The starting design was a nanobody that sat against a largely helical face of holo-[acyl-carrier-protein] synthase from a Marinimicrobia bacterium. All structures and binding changes here were computed, not measured.

Target: MTSNFFIGTDIVQVERIQLLLDKQKDQFINRIFTINESSYCLSKANPAIHFAGRFAAKESIKKALYSANQIQSLEFNKIEILSMDNGAPYIKAIEGISFKELKISISHESNYAIAMAMVLL

Starting nanobody, numbered sequentially: QVQLQESGGGLVQAGESLRLSCAASGGTFSNYALGWFRQAPGKEREFVASIDLYGYPFYAMDFVKGRFTISRDNSKNTLYLQMNSLKPEDTAVYYCAADKYDPLKNFFGEFRYWGQGTQVTVSS

Modelled complex:
Amino acid sequence: MTSNFFIGTDIVQVERIQLLLDKQKDQFINRIFTINESSYCLSKANPAIHFAGRFAAKESIKKALYSANQIQSLEFNKIEILSMDNGAPYIKAIEGISFKELKISISHESNYAIAMAMVLL
Amino acid sequence: QVQLQESGGGLVQAGESLRLSCAASGGTFSNYALGWFRQAPGKEREFVASIDLYGYPFYAMDFVKGRFTISRDNSKNTLYLQMNSLKPEDTAVYYCAADKYDPLKNFFGEFRYWGQGTQVTVSS
């Protein structure tokens, strides 16, 4: 049986993201997000929800790539997640990693963000 | 309680290599992020490298990434640091560290369990 699809998922408490934004904002943002991502998230009424969703998505991507045996250095601030016009998230690029498709989905409510990633090699 | 013991330190000449090991007892590494720190005389402890439970490494500086390689072997409950092309400025006590995997904490070098350290001395 051929398996070309690999999946990862993650759930993040928004409150934990809010605490980092309150206490260690620059270190947290610069370590995990691109400038474009942080500009987008900070423009929103509740930035912590949007940061949490993108963080969950990056962890999901890492888990999917691990399942695909793509084990190499993976810096979160070099994974860029952007929004399409309809609000759907997508991956702009991952430096040094080749794939046919990488799809993500993000869902959140006031307390939690969850993401799923699927990679096709 | 996880307990950590480093080994593999010693005296070496500049340009040589060493491999440090960190063994765990009282628990397994399987759900843990692991890291190496070092402290040179008169300086604060500094982050060297970490590795998450999936095996993805993270290095403090590009020059460390080019010369040092972190790895883990969960079947042996052991963390490694391969140090190549050693320089006198690498002289320090090297500590291994562990915490349950939590990338929001581990990105800031926050680890709960620490080893006693192993001395690495690089002579010119």

In CDR2, Asp52 formed a salt bridge with target Lys62, while Tyr54 and Tyr56 lay against target Lys62 and Tyr66. In CDR3, Tyr101 hydrogen-bonded to target Glu59 and Lys62, and Asp102 paired with target Arg16. Binder Pro103, Leu104, Phe107 and Phe108 covered a mostly hydrophobic patch that included target Ile17, Leu20, Phe28, Ile32 and Phe55.

## Variant 1

Introducing p.Tyr54Leu + p.Phe107Leu left predicted affinity about unchanged, and neither mutation was kept. Binder Leu54 still touched target Lys63 and Tyr66 but lost Lys62. Binder Leu107 stayed against target Ile32 and Phe76 and made a backbone hydrogen bond to Arg31. Neither position seemed to strictly require a ring.

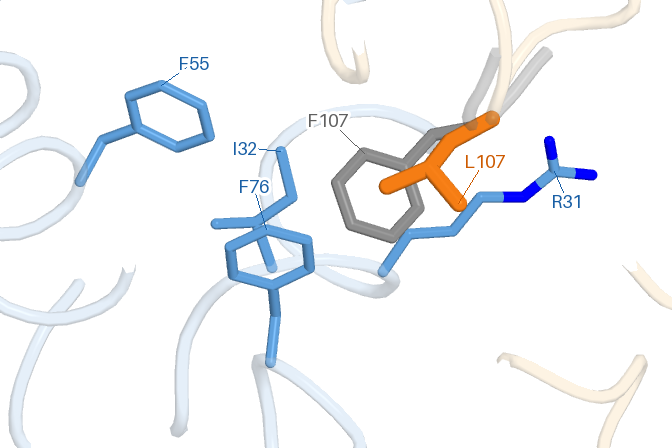
p.Phe107Leu beside target Arg31, Ile32 and Phe76, with the old side chain gray, the new one orange and target residues blue. The close-ups each come from a single predicted structure, whose polar contacts are dashed; a bond that most other predictions lack is treated as absent in the text.

## Variant 2

With p.Tyr56Pro + p.Leu104Asp + p.Lys105Asp, the prediction came out far behind the starting design. No reliable pose emerged, so explanations are inferences. Proline removed a ring that had reached target Lys62, Tyr66 and Leu74, and binder Asp104 put charge where leucine had met target Ile17, Leu20 and Phe55. Binder Lys105 had only grazed the target.

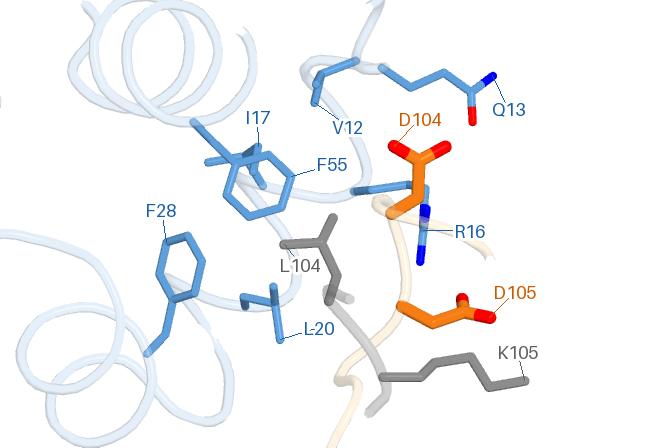
p.Leu104Asp + p.Lys105Asp overlaid on the earlier pose, near target Arg16, Ile17, Leu20 and Phe55.

## Variant 3

When the binder took on p.Phe58Val + p.Leu104Pro, its modelled engagement was impaired, and its placement became uncertain. Binder Phe58 had rested on target Arg31. At 104, proline was still nonpolar, but it lacks leucine's reach and constrains the backbone, which may have disturbed CDR3. The starting design stayed ahead.

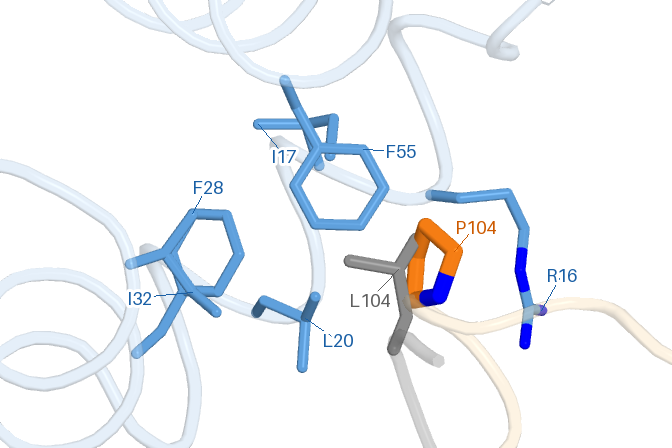
p.Leu104Pro among target Arg16, Ile17, Leu20 and Phe55.

## Variant 4

Predicted affinity for p.Tyr54Ile + p.Leu104Tyr + p.Phe108Val was severely compromised, and the variant was dropped. The model could not settle on a complex. Tyrosine may have crowded the site binder Leu104 had filled, while valine offered much less surface to target Leu20 and Phe28. The share of each mutation was unknown.

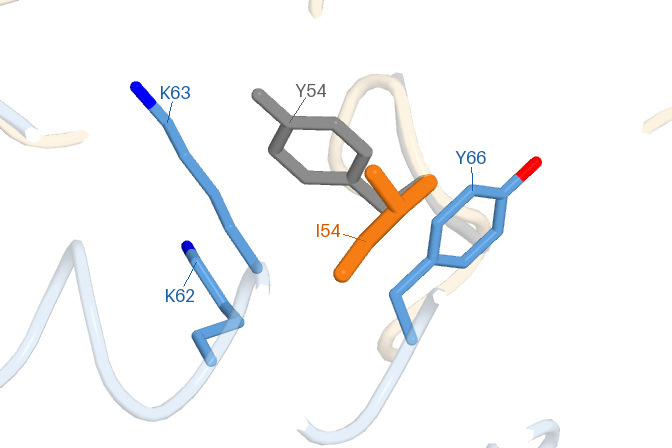
p.Tyr54Ile overlaid on the earlier pose, beside target Lys62, Lys63 and Tyr66.

## Variant 5

With p.Tyr56Trp + p.Phe107Leu, the model showed tighter binding, and this became the best design so far. Binder Trp56 gave up tyrosine's hydrogen bonds to the target backbone at Tyr66 and Gln70. It kept target Lys62 and Leu74 and reached Leu65 and Ile79, nonpolar neighbours that suit a broad indole ring.

Binder Leu107 repeated its contacts from variant 1. That points toward tryptophan as the source of the gain, though it was never tested alone.

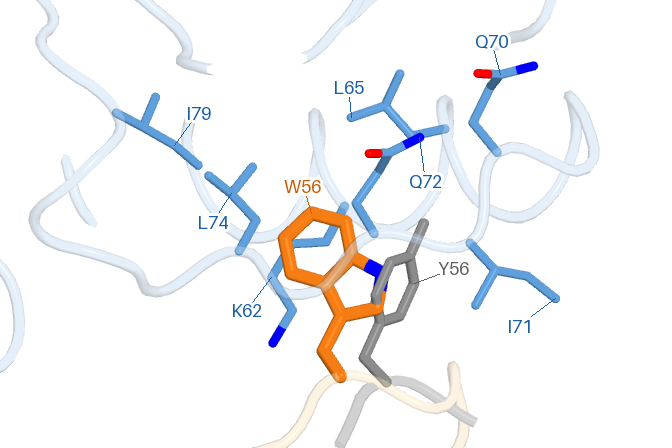
p.Tyr56Trp among target Lys62, Leu65, Leu74 and Ile79.

## Variant 6

Introducing p.Leu53Val + p.Leu107Ser sharply decreased predicted affinity relative to variant 5, leaving no trustworthy pose. Binder Leu53 had only brushed target Tyr66, whereas Leu107 had covered target Ile32 and Phe76. Small, polar serine probably left that surface poorly covered, although valine could also have altered CDR2.

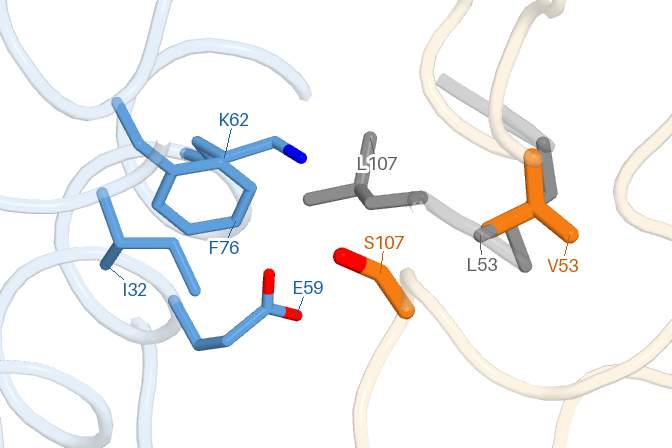
p.Leu107Ser + p.Leu53Val overlaid on the earlier pose, with target Ile32, Glu59, Lys62 and Phe76.

## Variant 7

The combination p.Asn31Thr + p.Phe58Asn + p.Phe108Leu was predicted to come out ahead of the best design so far, and all three were carried forward. Binder position 31, in CDR1, made no lasting contact before or after. Binder Asn58 still met target Arg31. Binder Leu108 touched target Leu20 and Gln24, a smaller footprint than phenylalanine's.

Elsewhere, framework Phe47 reached target Arg31, and binder Gly55 gained a backbone hydrogen bond to target Ser73, while binder Leu107 lost its bond to target Arg31. The smaller side chains may have let the loops settle better, but no single mutation could be credited.

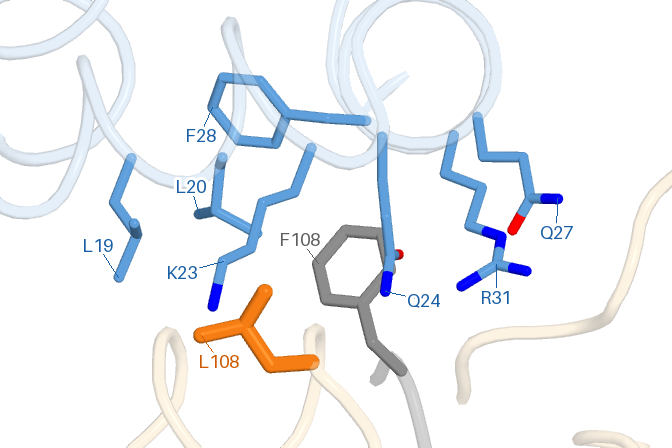
p.Phe108Leu near target Leu20, Gln24, Phe28 and Arg31.

## Variant 8

Once the binder carried p.Tyr54Glu + p.Tyr101His + p.Leu104Arg, its expected engagement was badly impaired compared with variant 7, and no clear binding mode remained. Histidine was probably too short to reproduce binder Tyr101's hydrogen bonds to target Glu59 and Lys62. Binder Arg104 also brought positive charge to a hydrophobic site bordered by target Arg16.

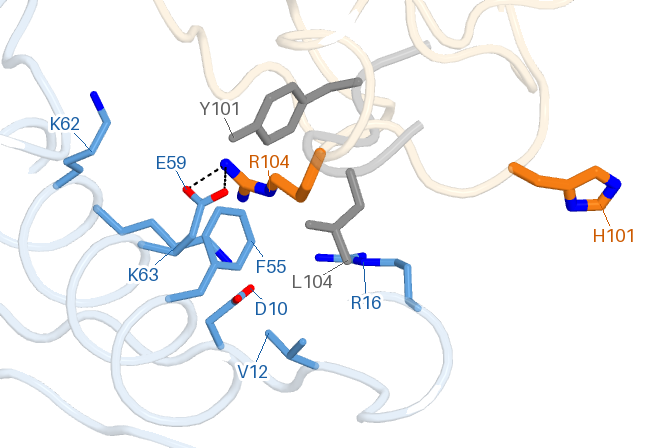
p.Leu104Arg + p.Tyr101His near target Arg16, Phe55, Glu59 and Lys62.

## Variant 9

For p.Asp52Leu + p.Tyr101Asp + p.Leu104Ile, computed affinity was heavily compromised, so variant 7 stood. The pose was unresolved, but the chemistry suggested a cause. Both of the binder's polar partners for target Lys62 were replaced, and Asp101 could have repelled target Glu59. The milder isoleucine swap could not be judged separately.

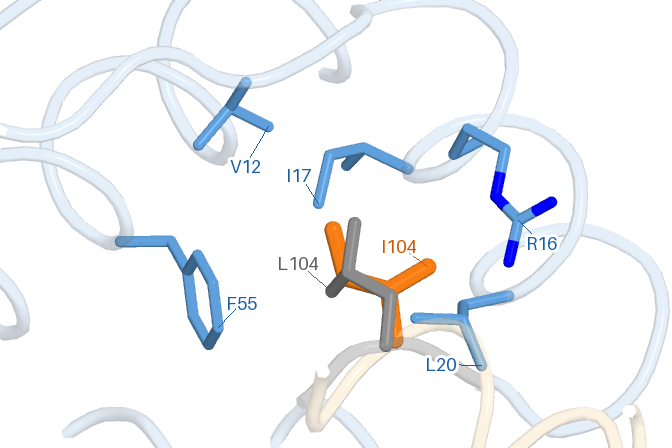
p.Leu104Ile beside target Arg16, Ile17, Leu20 and Phe55.

## Variant 10

With p.Asp102Phe alone, the prediction was tighter binding, making this the best design so far. The salt bridge to target Arg16 disappeared, and binder Phe102 made no persistent target contact, so direct contacts did not explain the gain.

Its neighbours did change: binder Tyr101 regained packing against target Glu59, binder Leu107 made a backbone hydrogen bond to target Gln24, and binder Leu108 reached target Leu19. The mutation may have worked by reshaping CDR3. An exposed salt bridge can also be worth little, because water competes for both charges.

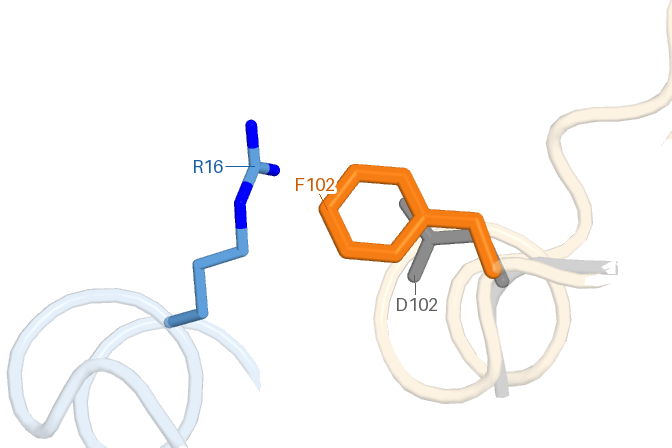
p.Asp102Phe shown with target Arg16.

## Variant 11

Introducing p.Tyr54Glu + p.Asn58Tyr + p.Leu104Gln greatly decreased predicted affinity relative to variant 10. The nanobody shifted. Binder Glu54 left target Lys62 and Tyr66 and hydrogen-bonded to Ser73, but sat near the like-charged target Glu75. Binder Gln104 lost target Ile17 and Leu20.

Binder Tyr58 met target Gln27 and Arg31, and binder Asp52 traded its salt bridge with target Lys62 for one with Arg31. These new contacts apparently could not replace the old anchors.

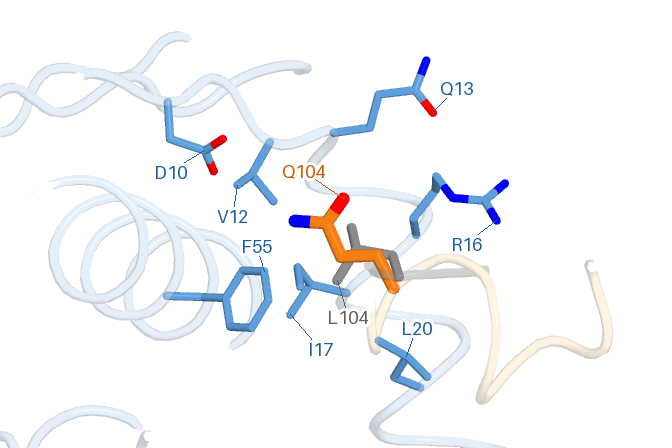
p.Leu104Gln near target Val12, Arg16, Leu20 and Phe55.

## Variant 12

In the model, p.Tyr101Trp + p.Leu107Ile finished far behind the best design so far. Binder Trp101 lacked tyrosine's hydroxyl and only skimmed target Glu59 and Lys62. Binder Ile107 kept target Leu20 and Ile32 but lost Phe28 and Phe55, and its backbone hydrogen bond moved from target Gln24 to Arg31. Both swaps look conservative, yet each gave up specific contacts.

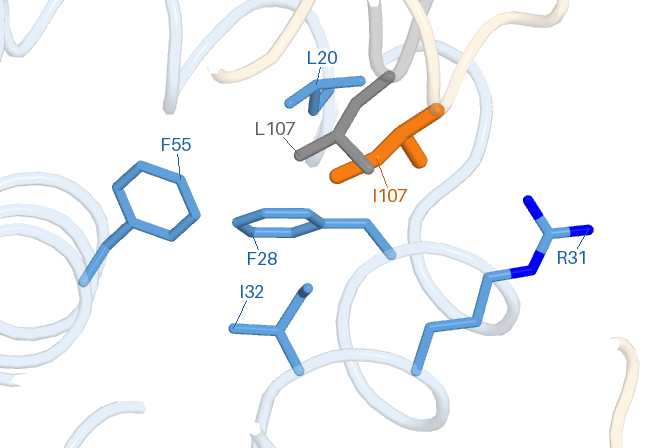
p.Leu107Ile among target Leu20, Phe28, Arg31, Ile32 and Phe55.

## Variant 13

After p.Tyr54Asn + p.Asn58Arg + p.Pro103Gly, predicted engagement was strongly impaired, with no dependable pose, and the variant was discarded. Binder Arg58 may have been repelled by target Arg31. Glycine removed the proline ring that had rested on target Phe55 and Glu59, and asparagine offered less surface to target Tyr66.

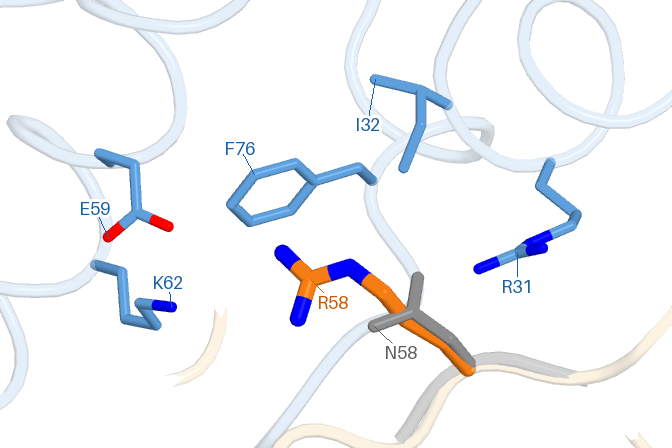
p.Asn58Arg overlaid on the earlier pose, near target Arg31, Ile32 and Phe76.

## Variant 14

Expected affinity for p.Leu107Gly was severely compromised against variant 10, and the model could not place the binder convincingly. Here the loss belonged to one mutation. Binder Leu107 had nestled among target Leu20, Phe28, Ile32 and Phe55, so glycine probably left a hydrophobic gap and loosened the loop, consistent with the serine in variant 6.

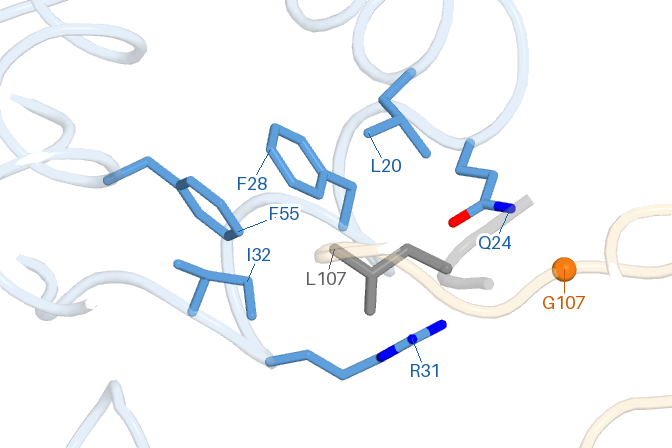
p.Leu107Gly overlaid on the earlier pose, among target Leu20, Phe28, Ile32 and Phe55.

## Variant 15

With p.Tyr54His + p.Phe102Asn, the model showed much looser binding and no well-defined complex, so neither was kept. Histidine, smaller and more polar, may have fitted target Lys62 and Tyr66 less well. Asparagine may also have undone the indirect benefit of binder Phe102.

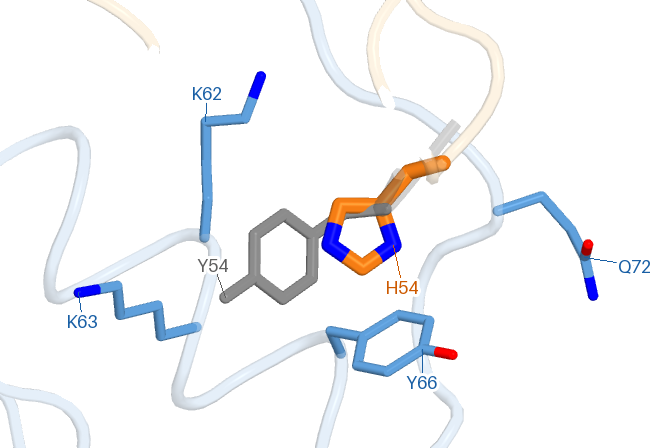
p.Tyr54His beside target Lys62, Lys63 and Tyr66.

## The final design and what the target wants

Variant 10 was the overall best, carrying p.Asn31Thr + p.Tyr56Trp + p.Phe58Asn + p.Asp102Phe + p.Phe107Leu + p.Phe108Leu. It was predicted to bind far better than the start, with moderate confidence in the interface.

Final nanobody: QVQLQESGGGLVQAGESLRLSCAASGGTFSTYALGWFRQAPGKEREFVASIDLYGWPNYAMDFVKGRFTISRDNSKNTLYLQMNSLKPEDTAVYYCAADKYFPLKNLLGEFRYWGQGTQVTVSS

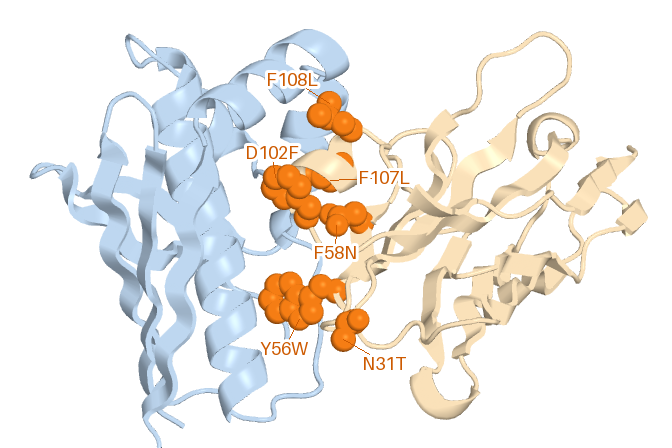
The whole final complex, with the target pale blue, the binder pale orange and side chains that differ from the start as orange spheres.

The predictions favored leucines at binder positions 104, 107 and 108, with Pro103, over the target's hydrophobic patch around Leu20 and Phe55. Position 107 had the firmest evidence for needing nonpolar bulk. Every replacement of binder Leu104 fared worse, though always alongside other mutations.

They also favored keeping binder Asp52 and Tyr101 as polar partners for target Lys62 and Glu59, with tryptophan at 56 reaching target Leu65, Leu74 and Ile79. Tyrosine, or possibly leucine, suited binder position 54, and phenylalanine beat aspartate at 102 without a direct contact.

The changes to avoid, by these predictions, were charged or polar residues at binder position 104, small or polar ones at 54 and 107, and swaps that broke the polar network around target Lys62.